Engineer: An exposed phenylalanine marks this site, beside a hydrophobic patch bordered by acidic residues. The target is a mannose-6-phosphate isomerase type II C-terminal domain-containing protein from Actinomycetota, and the binder is a nanobody, each numbered sequentially.

Target: MQIQKPWGSVKEYALNQTATVRIVYLEPNKETSLHSHNLRDDMWIILDKDVRVQIGDEVKKTKPGDEFVIPSETLHRILSGKTPARVLEIAFGYASEEDIHRLADDYGRTD

Starting nanobody: QVQLQESGGGLVQAGGSLRLSCAASAATSSLFLTGWYRQAPGKERAAAAAAISNGTSYAADSVKGRFTISRDNAKNTVYLQMNSLKPEDTAVYYCAASLYNRPGRKYWGQGTQVTVSS

Analyst: Every structure and binding effect here is computed, and none is measured. That phenylalanine is the target's Phe92, which meets the binder's CDR1. CDR2 covers target Met43, Val69 and Pro71, while CDR3 reaches target Gln17 and Asp41.

Engineer: Does the binder gain or lose affinity with Thr56 to Ser, Tyr58 to Ala and Tyr100 to Ser?

Analyst: It loses predicted affinity heavily. Originally, Thr56 hydrogen-bonds to target Glu67, Tyr58 covers Ile55, Val69, Pro71 and Thr74, and Tyr100 rests against Gln17. Shrinking them all plausibly removes too much contact, but the variant cannot be placed reliably.

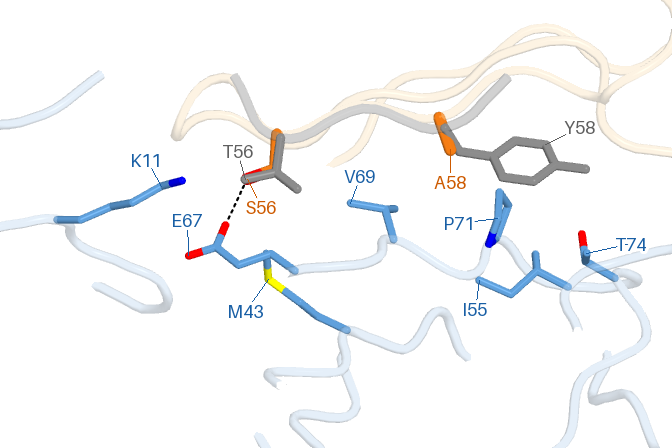
Thr56 to Ser and Tyr58 to Ala near target Glu67 and Val69, with old side chains gray, new ones orange and target residues blue. Only one of the repeated predictions is pictured each time, with dashes for its possible hydrogen bonds; the text follows the consensus of the predictions, so the two can differ.

Engineer: Does Thr56 to Trp with Ser57 to Asp retain less affinity?

Analyst: Yes, far less is predicted, and the binding geometry is uncertain. Tryptophan may crowd Thr56's place against target Met43 and Val69, and it lacks the hydroxyl suited to Glu67. Ser57 only grazes Val69.

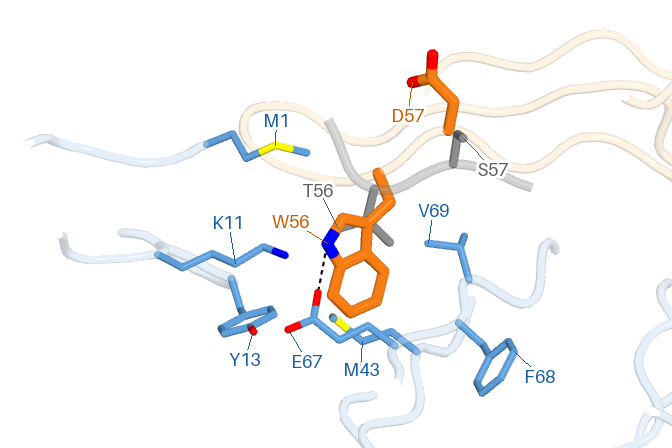
Thr56 to Trp and Ser57 to Asp near target Met43, Glu67 and Val69.

Engineer: What happens with Ala50 to Val and Pro103 to Tyr?

Analyst: Predicted binding stays about level, so the start remains the working design. Valine meets target Pro71 as alanine does, while tyrosine trades proline's contact with target Gly93 for a faint one with Tyr94.

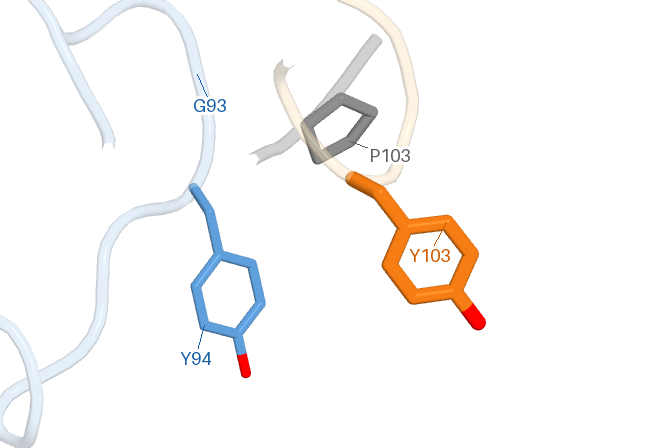
Pro103 to Tyr near target Gly93 and Tyr94.

Engineer: If we swap Phe32 to Val and Leu33 to Ile, does the binder hold on differently?

Analyst: Yes, it is predicted to lose hold. Val32 no longer reaches target Phe92. Ile33 keeps Asp41 and picks up Phe92, apparently without compensating, and the binder's Tyr37, Tyr58 and Asp61 also shed contacts.

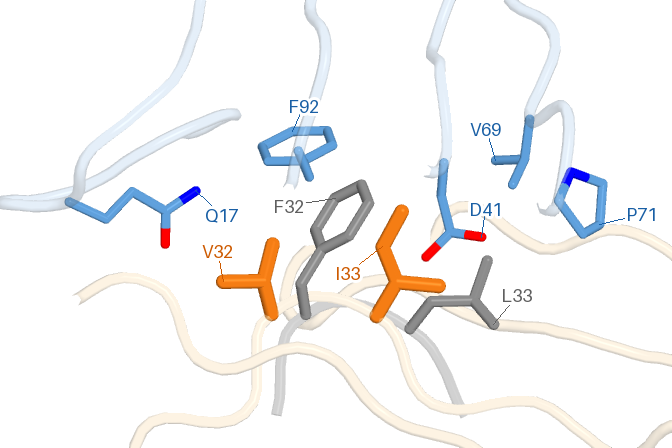
Leu33 to Ile and Phe32 to Val near target Asp41 and Phe92.

Engineer: What follows from Ile52 to Tyr with Ser57 to Phe?

Analyst: Decline, as predicted. Tyr52 keeps target Met43 and Val69, reaches Phe92 and hydrogen-bonds to the Asp42 backbone, while position 57 still only brushes Val69. These contacts don't explain the loss.

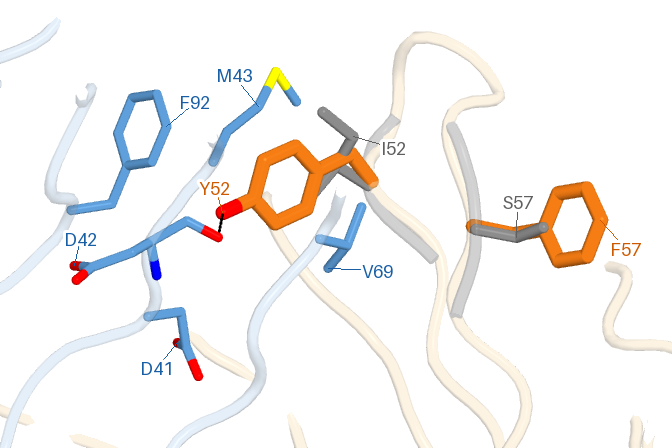
Ile52 to Tyr and Ser57 to Phe near target Asp42, Met43, Val69 and Phe92.

Engineer: Is affinity gained or lost with Leu33 to Trp, Ser57 to Val and Pro103 to Leu?

Analyst: Much is lost in the prediction, and no dependable complex emerges. Tryptophan may be too large for Leu33's place against target Asp41, though the other replacements could contribute.

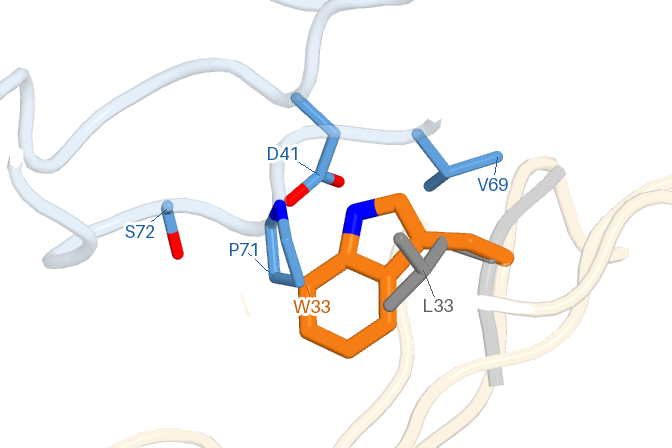
Leu33 to Trp, overlaid on the earlier design's pose, near target Asp41, Val69, Pro71 and Ser72.

Engineer: Does Asn101 to Ser with Lys106 to Glu retain less affinity?

Analyst: Yes, much less is expected, with the docking unresolved. Asn101 hardly meets target Gln17, but Lys106 forms a salt bridge with Asp41 and a hydrogen bond with Ser72. Glutamate probably turns that attraction into repulsion.

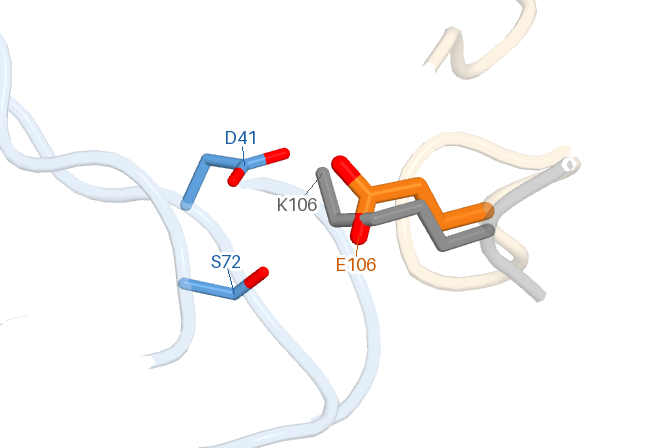
Lys106 to Glu, overlaid on the earlier design's pose, near target Asp41 and Ser72.

Engineer: What happens with Ile52 to Met and Tyr58 to Phe?

Analyst: Predicted binding improves, and this becomes the working design. Met52 keeps target Met43 and Val69 and extends to Phe92, perhaps helped by its flexibility. Phe58 covers the same mostly nonpolar patch without a hydroxyl, and binder Thr56 gains a hydrogen bond to Lys11. Neither replacement earns the credit alone.

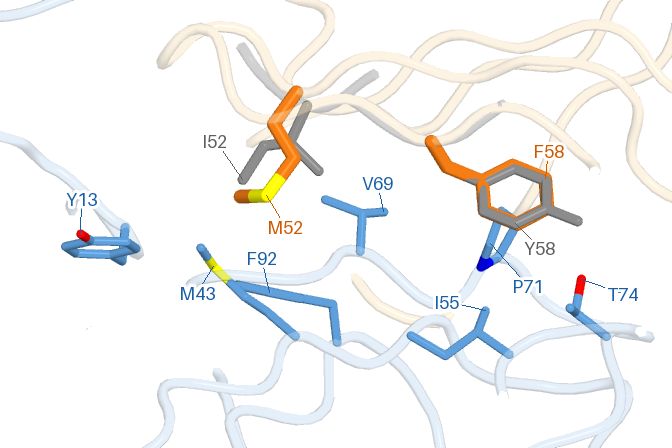
Tyr58 to Phe and Ile52 to Met near target Met43, Ile55, Val69, Pro71 and Phe92.

Engineer: Does swapping Phe32 to Tyr and Phe58 to Arg change the hold?

Analyst: Yes, the modelled hold weakens greatly. Tyr32 stays against target Phe92 and adds hydrogen bonds to its backbone and to Asp41. Arg58 bonds to the Ile55 backbone but abandons Pro71 and Thr74. Putting a charge on that hydrophobic patch is the likelier cost.

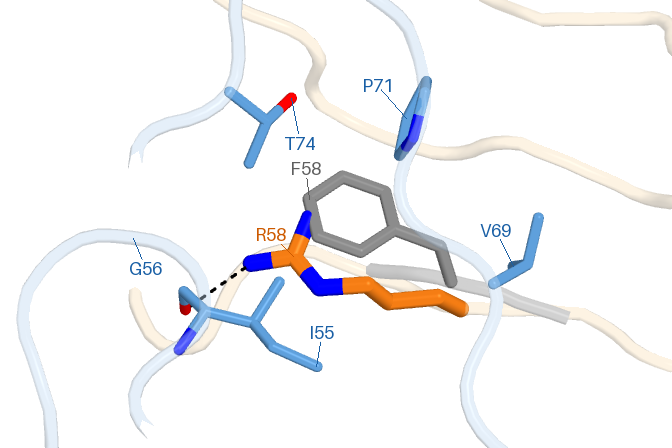
Phe58 to Arg near target Ile55, Val69, Pro71 and Thr74.

Engineer: What about Asn54 to Glu with Thr56 to Ile?

Analyst: Decline, computationally. Glu54 merely touches target Met1, losing asparagine's contact with Lys11 and its bonds to the Met1 and Glu12 backbones. Ile56 gains Tyr13 but cannot hydrogen-bond to Lys11 or Glu67. The missing polar bonds may explain it.

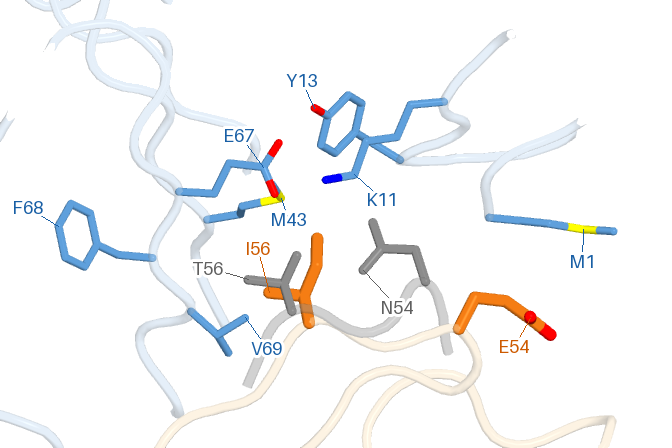
Thr56 to Ile and Asn54 to Glu near target Met1, Lys11, Tyr13 and Glu67.

Engineer: Do Met52 to Trp, Tyr100 to Thr and Gly104 to Gln gain or lose affinity?

Analyst: They bring a large predicted loss. Trp52 keeps methionine's partners and adds target Asp41, Gln104 settles against Gly93, and Thr100 largely withdraws from Gln17. Crowding at 52 or the missing ring at 100 could be responsible.

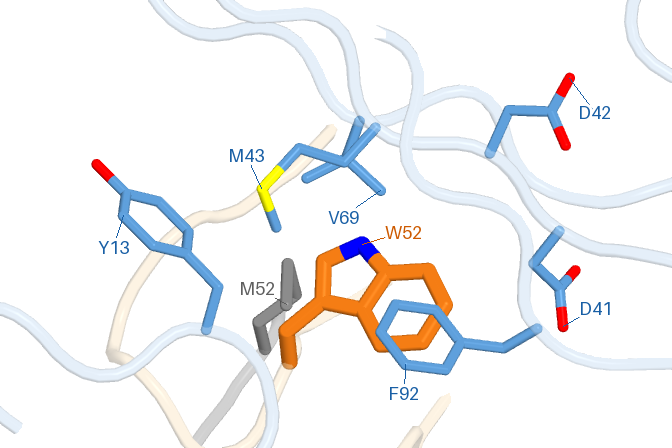
Met52 to Trp near target Asp41, Met43, Val69 and Phe92.

Engineer: Does Phe32 to Lys with Arg102 to Asn retain less affinity?

Analyst: No, it is predicted to hold more, and both replacements enter the working design. Lysine's carbon chain preserves the contact with target Phe92, and it adds hydrogen bonds to Gln17 and the Tyr13 backbone. Binder Tyr100 also gains a backbone bond to Gln17. Neither residue at 102 makes lasting contact, so Lys32 is the likelier contributor.

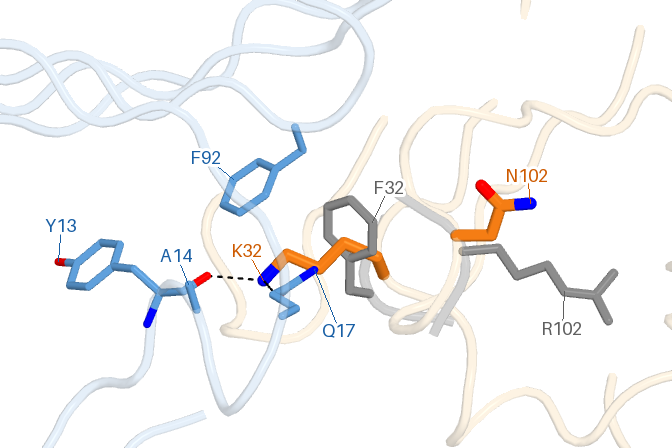
Phe32 to Lys and Arg102 to Asn near target Tyr13, Gln17 and Phe92.

Engineer: What happens with Leu33 to Ile and Tyr100 to Leu?

Analyst: Predicted binding deteriorates. Ile33 still meets target Asp41, but Leu100 loses the backbone bond to Gln17 and only skims it. Tyrosine may help position this loop, although Ile33 also appears in an earlier weaker design.

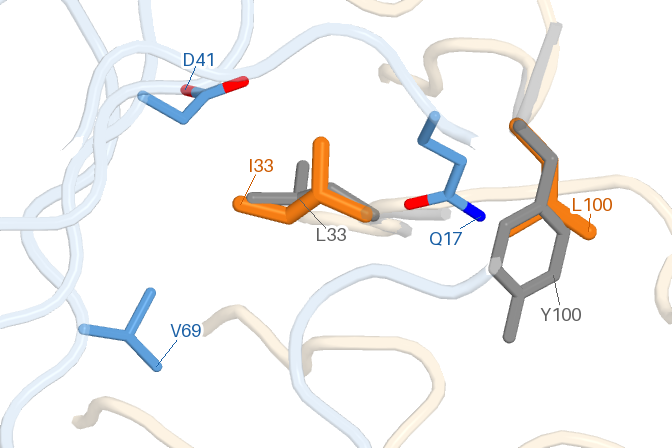
Leu33 to Ile and Tyr100 to Leu near target Gln17, Asp41 and Val69.

Engineer: With Leu33 to Phe, Asn54 to Thr and Pro103 to Leu, does the binder hold on differently?

Analyst: Yes, it holds better in the prediction, and all three join the working design. Phe33 spans target Asp41 and Pro71. Thr54 gives up bonds to the target backbone for contact with Tyr13 and Met43, so those bonds appear replaceable. Position 103 shifts from Phe92 to Thr18, and binder Tyr100 now hydrogen-bonds to Asp41. A closer overall fit may explain the gain.

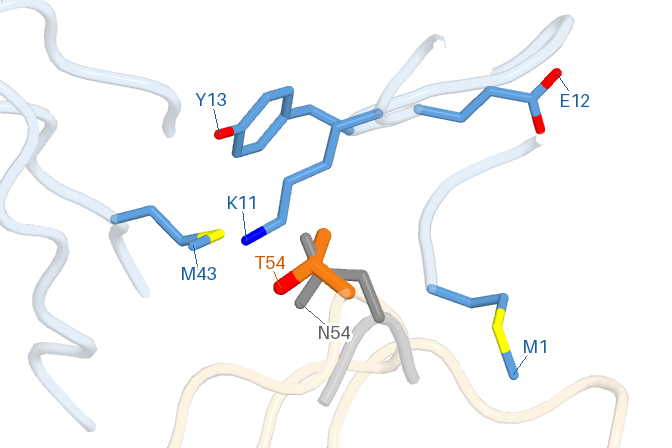
Asn54 to Thr near target Lys11, Glu12, Tyr13 and Met43.

Engineer: What follows from Thr56 to Arg with Phe58 to Tyr?

Analyst: Decline, predicted to be steep. Arg56 forms a salt bridge with target Glu67, but loses Phe68 and approaches the positive Lys11, which may outweigh it. Tyr58 keeps the ring's contacts, though it undoes part of an earlier favorable pair.

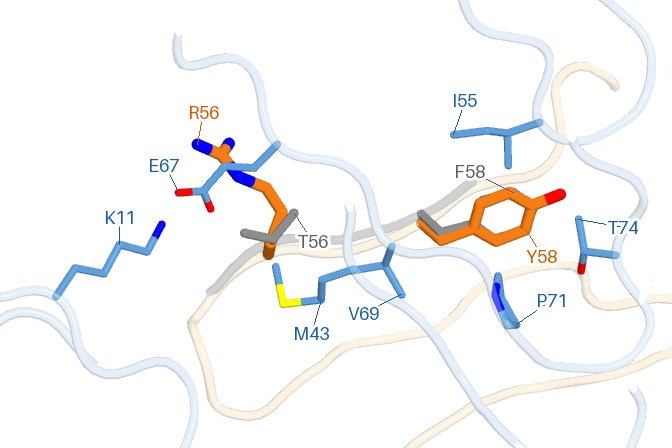
Thr56 to Arg and Phe58 to Tyr near target Lys11, Glu67, Val69 and Pro71.

Engineer: Is affinity gained or lost with Ser57 to Lys and Leu103 to Arg?

Analyst: Neither; predicted affinity is roughly conserved, and the working design stands. Lys57 only grazes target Val69, as serine does, and Arg103 lets go of Thr18. Both positions seem peripheral.

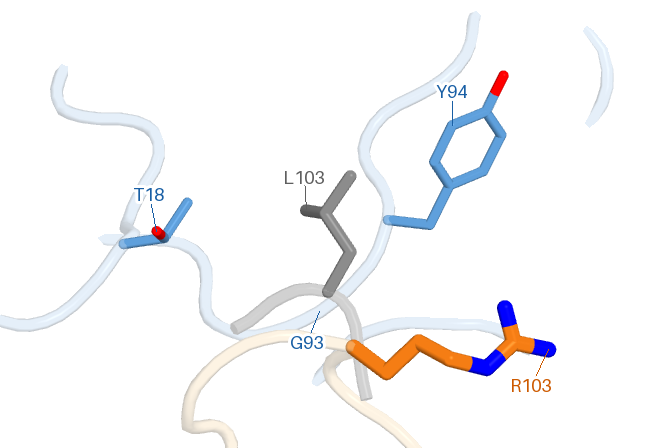
Leu103 to Arg near target Thr18, Gly93 and Tyr94.

Engineer: Which design is best overall?

Analyst: The one carrying Lys32, Phe33, Met52, Thr54, Phe58, Asn102 and Leu103. It is predicted to bind far better than the start, with a confidently modelled interface.

Final nanobody: QVQLQESGGGLVQAGGSLRLSCAASAATSSLKFTGWYRQAPGKERAAAAAAMSTGTSFAADSVKGRFTISRDNAKNTVYLQMNSLKPEDTAVYYCAASLYNNLGRKYWGQGTQVTVSS

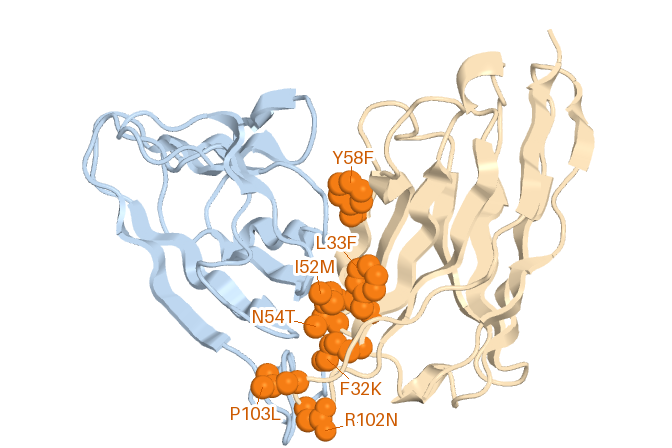
The whole final complex, target pale blue and binder pale orange, with side chains that differ from the start as orange spheres.

Engineer: What does this target want from a binder?

Analyst: The predictions favor hydrophobic cover with polar partners around it, though grouped replacements leave each position's share inferred. Flexible Met52 suits target Met43, Val69 and Phe92, and Phe58 and Phe33 bring rings to Pro71. Small threonines fit at 54 and 56, the latter bonding to Glu67. Lys32 lies along Phe92 and bonds to Gln17, while Tyr100 and Lys106 engage Asp41. In the framework, Tyr37 bonds to target Ser72, Arg45 pairs with Glu73, and Asp61 with Lys60.

The predictions disfavor designs with tryptophan at 33 or 52, a tiny or charged residue at 58, or an acid at 106. Every design replacing Thr56 or Tyr100 also fares worse. Positions 57 and 103 appear to leave more room for choice.